Biochemist: Which surface of the target, a bacterial arsenate reductase, does this antibody Fv cover?

Structural biologist: A patch formed by two helices and neighbouring loops, mixing acidic side chains with serines and hydrophobic residues. All structures and binding effects here are computed, and none is measured.

Biochemist: The target sequence is: MLKIYEYKNCSTCKKAIKFLDSSDLEYKAIPIVDQPPSKAEIKKMLSYLDGDIKKLFNTSGQVYREMGLKEQLPNMSSTEAIELLSEHGKLIKRPFLIGKDFGTVGFKEDRWSDLLL

The starting Fv is: VH: QVQLVQSGAEVKKPGASVKVSCKAFGYDFKRANIHWVRQAPGQGLEWVGWIRPLNSKTNYAQKFQGRVTMTRDTSISTAYMELSRLRSDDTAVYYCARARNRARGLDIWGQGTMVTVSS VL: DIQMTQSPSSVSASVGDRVTIACRASESIWDYLNWYQQRPGKAPQLLIYAASSLESGVPSRFSGSGSGTDFTLTINSLQPEDFATYYCQQTKSDPLTFGGGTKLEIK

The two are predicted to dock like this:
Amino acid sequence: MLKIYEYKNCSTCKKAIKFLDSSDLEYKAIPIVDQPPSKAEIKKMLSYLDGDIKKLFNTSGQVYREMGLKEQLPNMSSTEAIELLSEHGKLIKRPFLIGKDFGTVGFKEDRWSDLLL
Amino acid sequence: QVQLVQSGAEVKKPGASVKVSCKAFGYDFKRANIHWVRQAPGQGLEWVGWIRPLNSKTNYAQKFQGRVTMTRDTSISTAYMELSRLRSDDTAVYYCARARNRARGLDIWGQGTMVTVSS
Amino acid sequence: DIQMTQSPSSVSASVGDRVTIACRASESIWDYLNWYQQRPGKAPQLLIYAASSLESGVPSRFSGSGSGTDFTLTINSLQPEDFATYYCQQTKSDPLTFGGGTKLEIK
């Protein structure tokens, strides 16, 4: 089962959903703020991102700036970062797409086409 | 209603090239990949490659890399496969087929185009 | 590349019989396994996608099962029109690969 964690006020999420619908893909859409990915799912996504913790964060978001994460993140353990993301859905880079043995964050049509089509 | 219609049979000499067309009807041509699959007489199915009509991205089986070129013209909903430096073991029926995504398989096939390579 | 091995290469059966065809992948392909029917002189037709999902318009006597590496196509109550060659195919990874085919002959 393909899962997309998304935020309805996010234009890239809307593009991603349109892409999934137009490609006749089955998926479950989950509101990322109300039901953020579990720690286990975030850990799996981190492995799909080659361990690059910063890619998991919505670095352009207001919550990211208000918490001072640009300065804090370099000194944060991956365990601390995963915990923080699991508690604050607005911090998570979206859309957050996770499949059986793959995942990606953010919508790029060419990348999603290569993974899904 | 949904169908793929291919160009007619071709007879070629070794060393020549062939270009097969595949015209799509009844669906949005940009929304699905077109795969090419060939079948030599009395043999099984062999994947040649695919083209994504949305952006012209392609992927070819290594055996055909350097000899096959897949293109498309979205204004007439048509995909093309060109195979160069033909040899007798390229004699086969060449099919185009639609794939909407990796989970759905090749759901619509063209009628096939016989390409015969003989001296 | 993922190799697909079909067995048997041919089978003879009578109308009304139950026939099973096996397909094995050289590594896990999840459930990205399709089955095709090809009648003599015709293009292949999709029967089953995603290991067990029946394509629209395909009779319910056809069914598929399996996941990972081991897959089966079953035809219950074989009909005369089922004389054909059957192919499995994986779509998990490029290059897409087909099994060698199983020729079903009606006694």

Numbering is sequential along each chain. H: and L: mark the antibody's heavy and light chains, and target residues have no prefix. Is H:K57E+H:R102G, in CDR-H2 and CDR-H3, a gain, a loss or neutral?

Structural biologist: The starting Fv cannot be placed reliably, so the old contacts are unknown. The prediction is a loss. This mutant's placement is also uncertain, leaving no structural explanation, and the start remains the parent sequence.

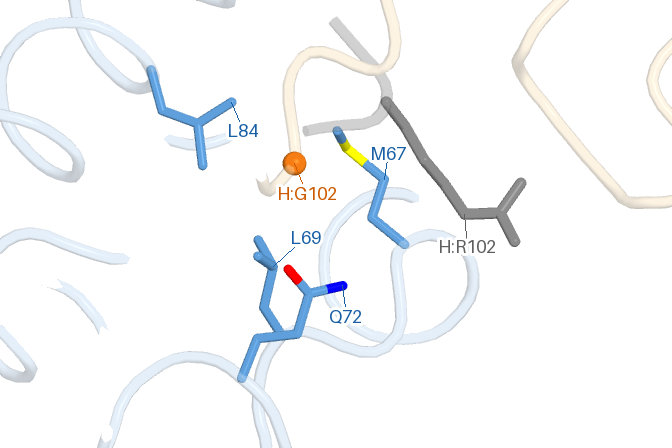
H:R102G, with the old binder overlaid on the new pose, shows the old side chain in gray, the new residue in orange and target M67, L69, Q72 and L84 in blue. In every panel, a dashed line is a polar contact in that particular model; the text counts only contacts that most of the models share.

Biochemist: Does binding get worse or better with H:A32H, in CDR-H1?

Structural biologist: The alanine has no contacts I can trust. Binding is predicted to get better. Histidine rests against S23, so its larger ring may reach a surface that a methyl group cannot. This becomes the parent sequence.

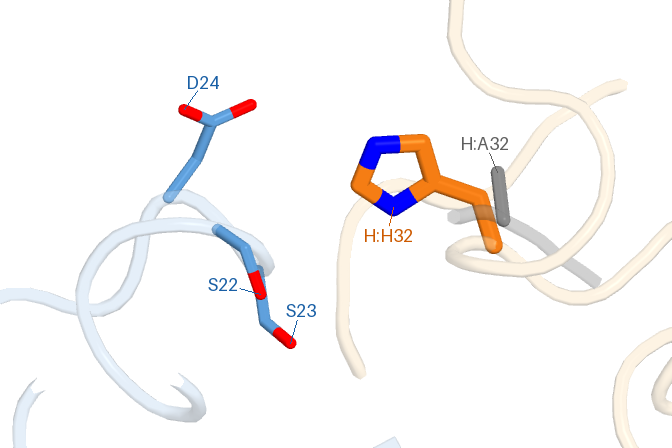
H:A32H is shown with target S22, S23 and D24.

Biochemist: Choose one label for H:A103Y, in CDR-H3: beneficial, detrimental or neutral.

Structural biologist: This alanine makes no consistent contact. The swap is predicted to be strongly beneficial and is carried forward. Tyrosine lies against L25, while H:R102 gains a hydrogen bond to the L115 backbone and contact with L116. The ring probably covers hydrophobic surface and helps settle the loop.

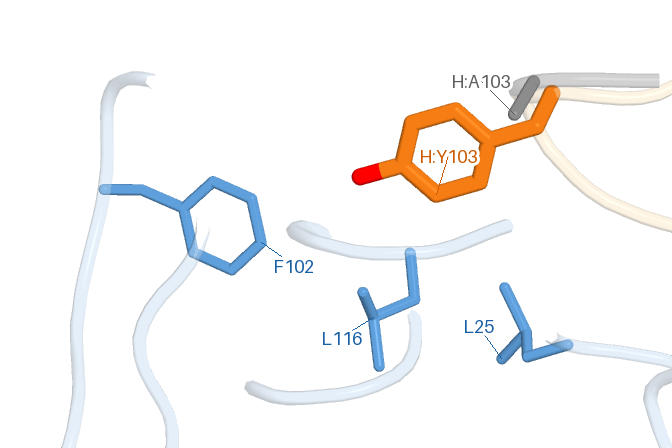
H:A103Y is shown with target L25, F102 and L116.

Biochemist: Does binding rise after H:R31Y+H:N101G?

Structural biologist: H:R31, in CDR-H1, forms a salt bridge with E109. H:N101, in CDR-H3, touches L25 and hydrogen-bonds to the backbones of S23 and D24. Yes, predicted binding rises sharply, and both swaps join the parent sequence.

Tyrosine covers F19, S22 and S23 and hydrogen-bonds to E109, while glycine only grazes L25, L116 and L117. H:H32 gains hydrogen bonds to D24 and the S23 backbone, and H:N33 settles against L117. Meanwhile H:Y103 leaves L25, and the bonds from H:N55 to D110 and H:R102 to L115 disappear. The ring may suit this helix face while glycine makes room for its neighbours, but neither can be credited alone.

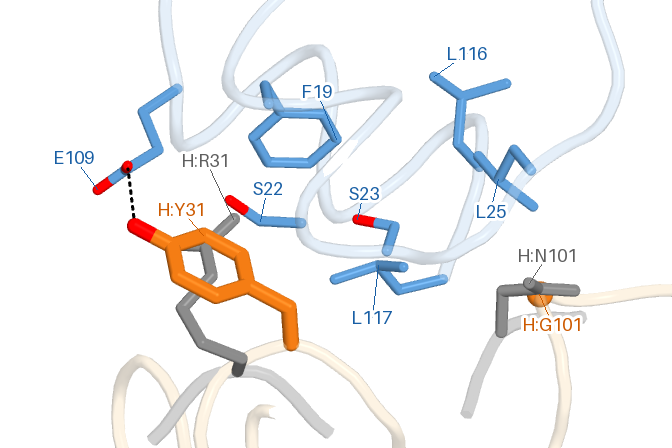
H:R31Y+H:N101G is shown with target F19, S22, S23, L25, E109, L116 and L117.

Biochemist: If the binder carried H:N33E, in CDR-H1, would binding get stronger?

Structural biologist: The asparagine sits against L117 and hydrogen-bonds to its backbone. No, binding is expected to weaken greatly, so asparagine stays. Glutamate still touches L117 but loses the bond, plausibly because it has no hydrogen to donate and brings negative charge near the target chain's carboxyl end. H:H32 also leaves S23, and H:R52 loses its bond to S113. New contacts from H:R102 to D101, F102 and L115 apparently cannot compensate.

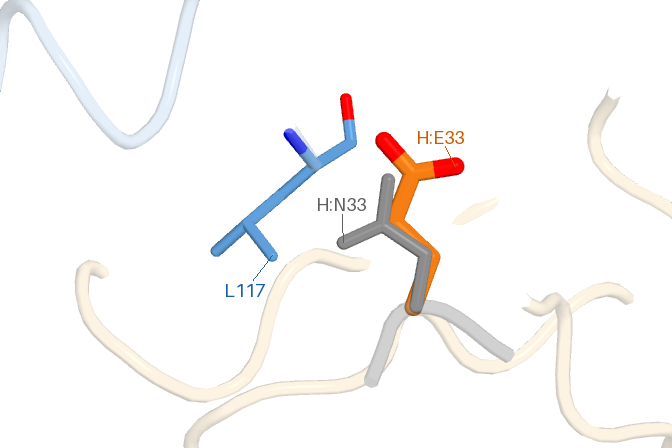
H:N33E is shown with target L117.

Biochemist: Label H:Y31K as a gain, a loss or neutral.

Structural biologist: The tyrosine spans F19, S22 and S23 and bonds to E109. A large loss is predicted, so it stays. Lysine touches the same three residues but bonds to S22 instead of E109, and H:H32 loses its hold on S23. A flexible, charged chain may support this loop less well than a ring.

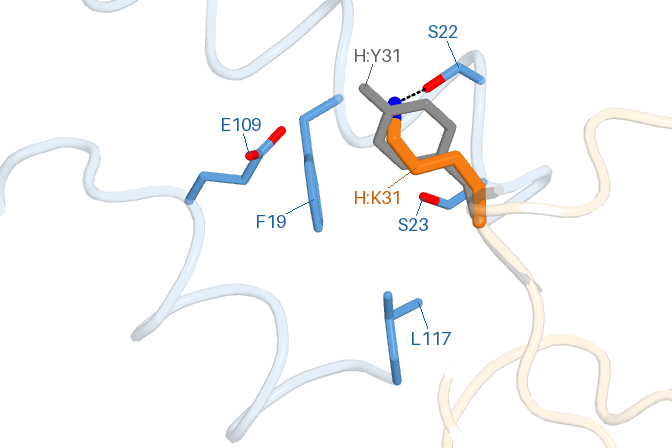
H:Y31K is shown with target F19, S22, S23, E109 and L117.

Biochemist: Is binding worse or better with H:R52Y+H:K57R, both in CDR-H2?

Structural biologist: Both old residues form salt bridges with D114, and H:R52 also lies against S113 and L117 and bonds to the S113 backbone. Much worse, the prediction says, and the parent sequence stands. No dependable pose emerges. Removing a positive charge beside D114 could be responsible, but the two swaps cannot be separated.

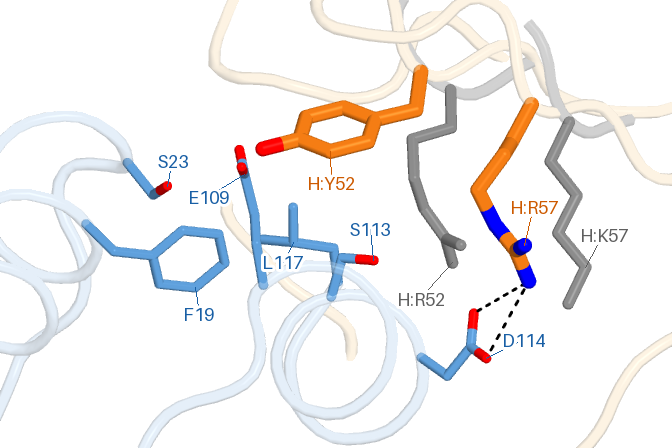
H:R52Y+H:K57R is shown with target F19, S23, E109, S113, D114 and L117.

Biochemist: Is H:R52W+H:R104K beneficial, detrimental or neutral?

Structural biologist: H:R52 holds S113, D114 and L117, whereas H:R104, in CDR-H3, merely brushes E26. The pair is predicted to be highly detrimental and is dropped. The new contacts are too uncertain to read. I suspect the tryptophan, which cannot form arginine's salt bridge, though the lysine may contribute.

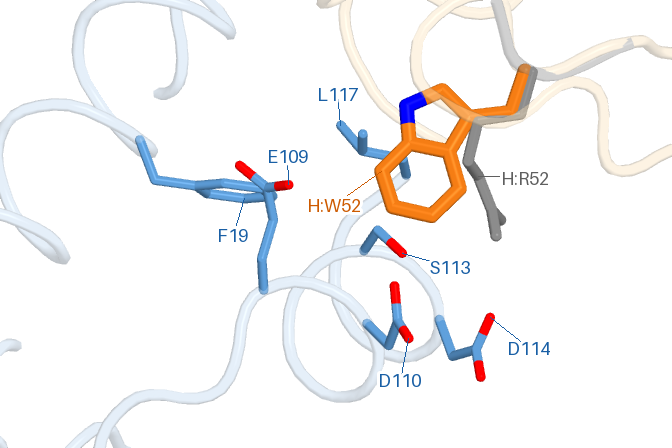
H:R52W is shown with target F19, E109, D110, S113, D114 and L117, with the mutant overlaid on the earlier design's pose.

Biochemist: Determine whether binding rises after H:R52K+L:Y32M.

Structural biologist: This replaces the same arginine along with a CDR-L1 tyrosine that leans on D101 and hydrogen-bonds to it. No, computed binding falls, and neither swap is kept. Lysine retains the D114 salt bridge and bonds to S113 and L117, and H:N55 regains its bond to D110. However, arginine's close packing is gone, and methionine hardly reaches D101. Either change could explain the fall.

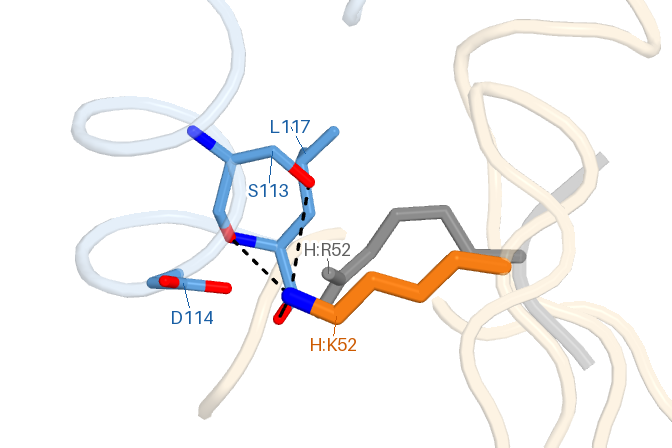
H:R52K is shown with target S113, D114 and L117.

Biochemist: Would H:L54H+L:W30S make binding stronger?

Structural biologist: H:L54, in CDR-H2, rests on E109, and L:W30, in CDR-L1, on D101. No, modelled binding stays about the same, so the parent sequence is unchanged. Histidine keeps the E109 contact and hydrogen-bonds to S113, while serine bonds to K100. H:Y31 adds packing against E109, and H:N55 bonds to D110. These additions may just offset the lost ring and the cost of stripping water from polar groups.

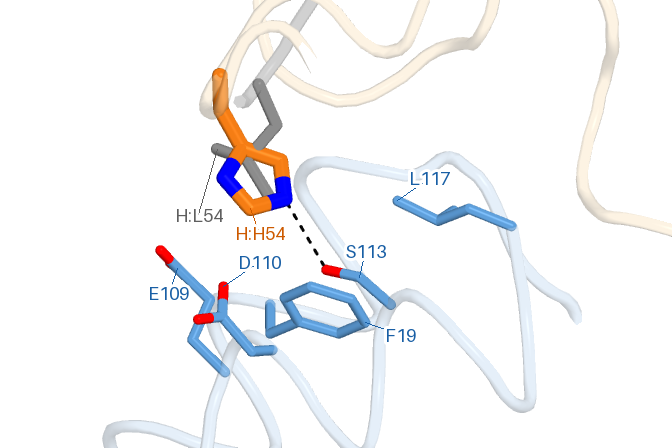
H:L54H is shown with target F19, E109, D110, S113 and L117.

Biochemist: Is L:W30D a gain, a loss or neutral?

Structural biologist: It removes the tryptophan lying against D101. The prediction is neutral, and the swap is not adopted. Aspartate puts a like charge near D101 without an evident penalty. The contacts don't explain that, though the position may simply contribute little.

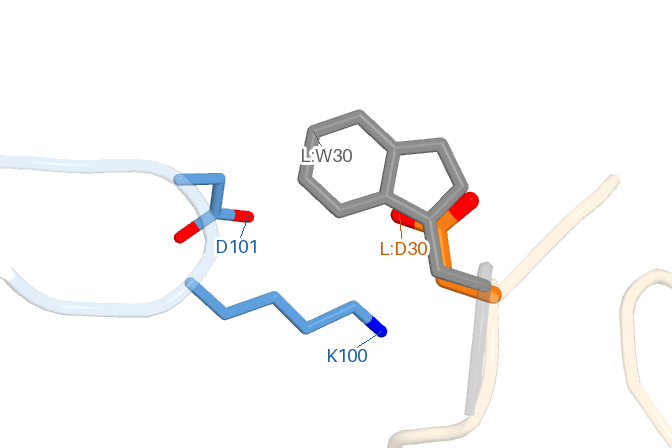
L:W30D is shown with target K100 and D101.

Biochemist: Does binding get worse or better with H:N33I+H:N55Y?

Structural biologist: H:N33 bonds to the L117 backbone, while H:N55, in CDR-H2, only skims D110 and S113. Binding is expected to get far worse, so both asparagines remain. The mutant cannot be placed with confidence. Isoleucine's side chain cannot hydrogen-bond, and tyrosine might crowd the helix, but both explanations are conjecture.

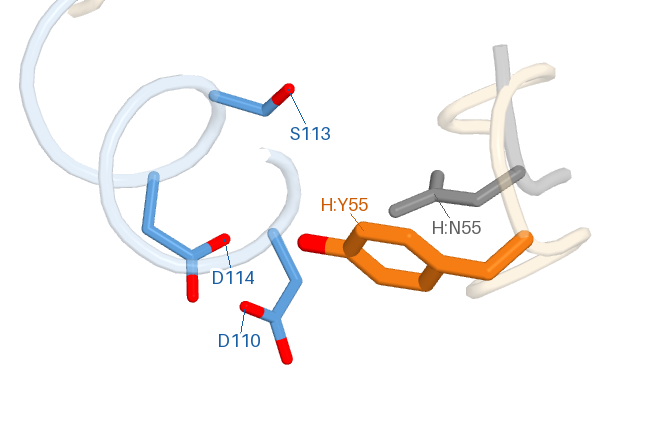
H:N55Y is shown with target D110, S113 and D114.

Biochemist: Which label fits H:L54K: beneficial, detrimental or neutral?

Structural biologist: The leucine sits against E109. Detrimental is the prediction, and leucine stays. Lysine keeps that contact and adds a salt bridge, but H:Y31 loses its hydrogen bond to E109. The two may compete for the glutamate, and a surface salt bridge often gives little net benefit.

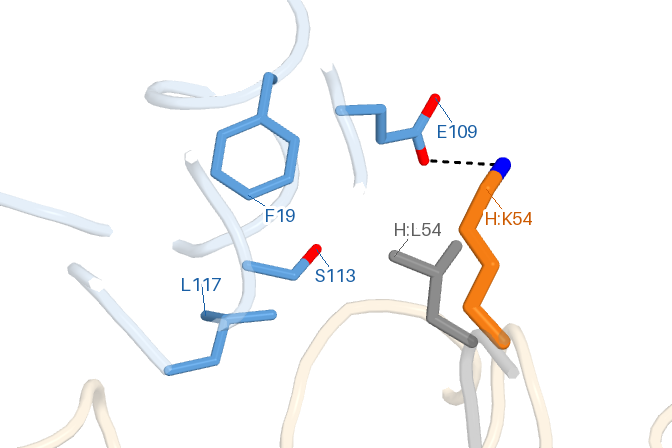
H:L54K is shown with target F19, E109, S113 and L117.

Biochemist: Does binding rise after H:N33L?

Structural biologist: The asparagine offers L117 both packing and a backbone hydrogen bond. No, predicted binding falls, and the parent sequence holds. Leucine keeps only the packing, and H:R52 no longer rests on L117. As with glutamate, this suggests that the amide's hydrogen bond matters beyond filling the space.

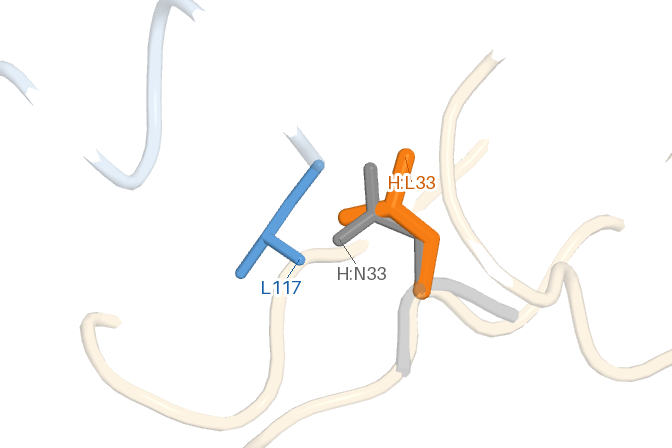
H:N33L is shown with target L117.

Biochemist: If the binder carried H:Y31L+L:D31Q, would binding get stronger?

Structural biologist: H:Y31 contacts F19, S22, S23 and E109, and L:D31, in CDR-L1, forms a salt bridge with K100. No, binding is predicted to stay about the same, and the pair is not kept.

The pose shifts, with leucine against S23 and D24 and glutamine bonded to the D101 backbone. H:R52 and H:K57 gain salt bridges to D110, and H:G101 makes a backbone bond with L117. H:H32 leaves S23, and H:R52 loses its S113 bond. The rearrangement seems to trade one set of contacts for a comparable one.

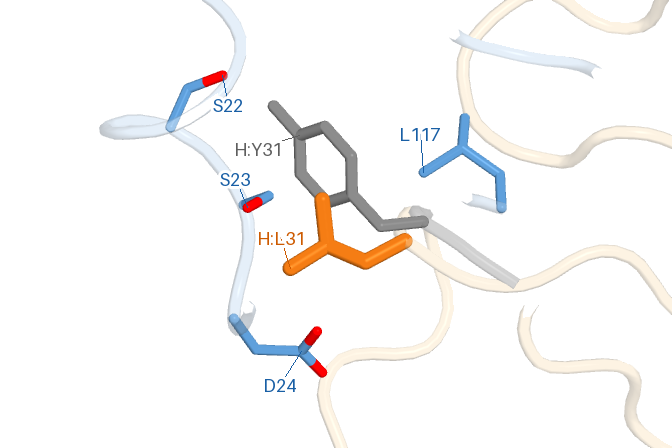
H:Y31L is shown with target S22, S23, D24 and L117, with the old binder overlaid on the new pose.

Biochemist: Which design ranks best overall?

Structural biologist: The one carrying H:R31Y+H:A32H+H:N101G+H:A103Y. It is predicted to bind far better than the start, with a confidently modelled interface.

Its sequence is: VH: QVQLVQSGAEVKKPGASVKVSCKAFGYDFKYHNIHWVRQAPGQGLEWVGWIRPLNSKTNYAQKFQGRVTMTRDTSISTAYMELSRLRSDDTAVYYCARARGRYRGLDIWGQGTMVTVSS VL: DIQMTQSPSSVSASVGDRVTIACRASESIWDYLNWYQQRPGKAPQLLIYAASSLESGVPSRFSGSGSGTDFTLTINSLQPEDFATYYCQQTKSDPLTFGGGTKLEIK

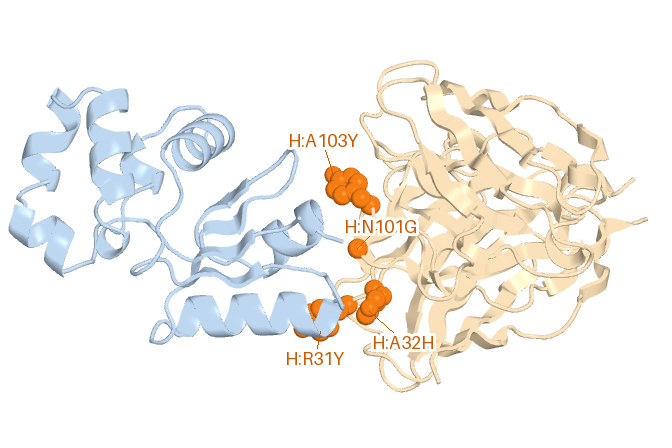
The final complex shows the target in pale blue and the binder in pale orange, with side chains that differ from the start as orange spheres.

Biochemist: What does this target want from a binder?

Structural biologist: In CDR-H1, the predictions favor H:Y31 across F19, S22 and S23, H:H32 bonding to S23 and D24, and the amide of H:N33 at the L117 backbone. In CDR-H2, they favor the positive charges of H:R52 and H:K57 facing D114, although neither is varied alone. In CDR-H3, H:R100 and H:R102 hold the target backbone at D24, D114 and L116. Aromatic H:Y103 is favored even though its L25 contact does not persist, and small H:G101 is supported only together with H:Y31.

The light chain meets K100 and D101 through L:D31, L:Y32 and the more replaceable L:W30. The predictions argue against lysine in place of H:Y31 or H:L54, acidic or aliphatic replacements for H:N33 and, more tentatively, bulky aromatics in place of H:R52. Overall, they favor side chains that preserve their neighbours' hydrogen bonds over charges added simply because the surface is acidic.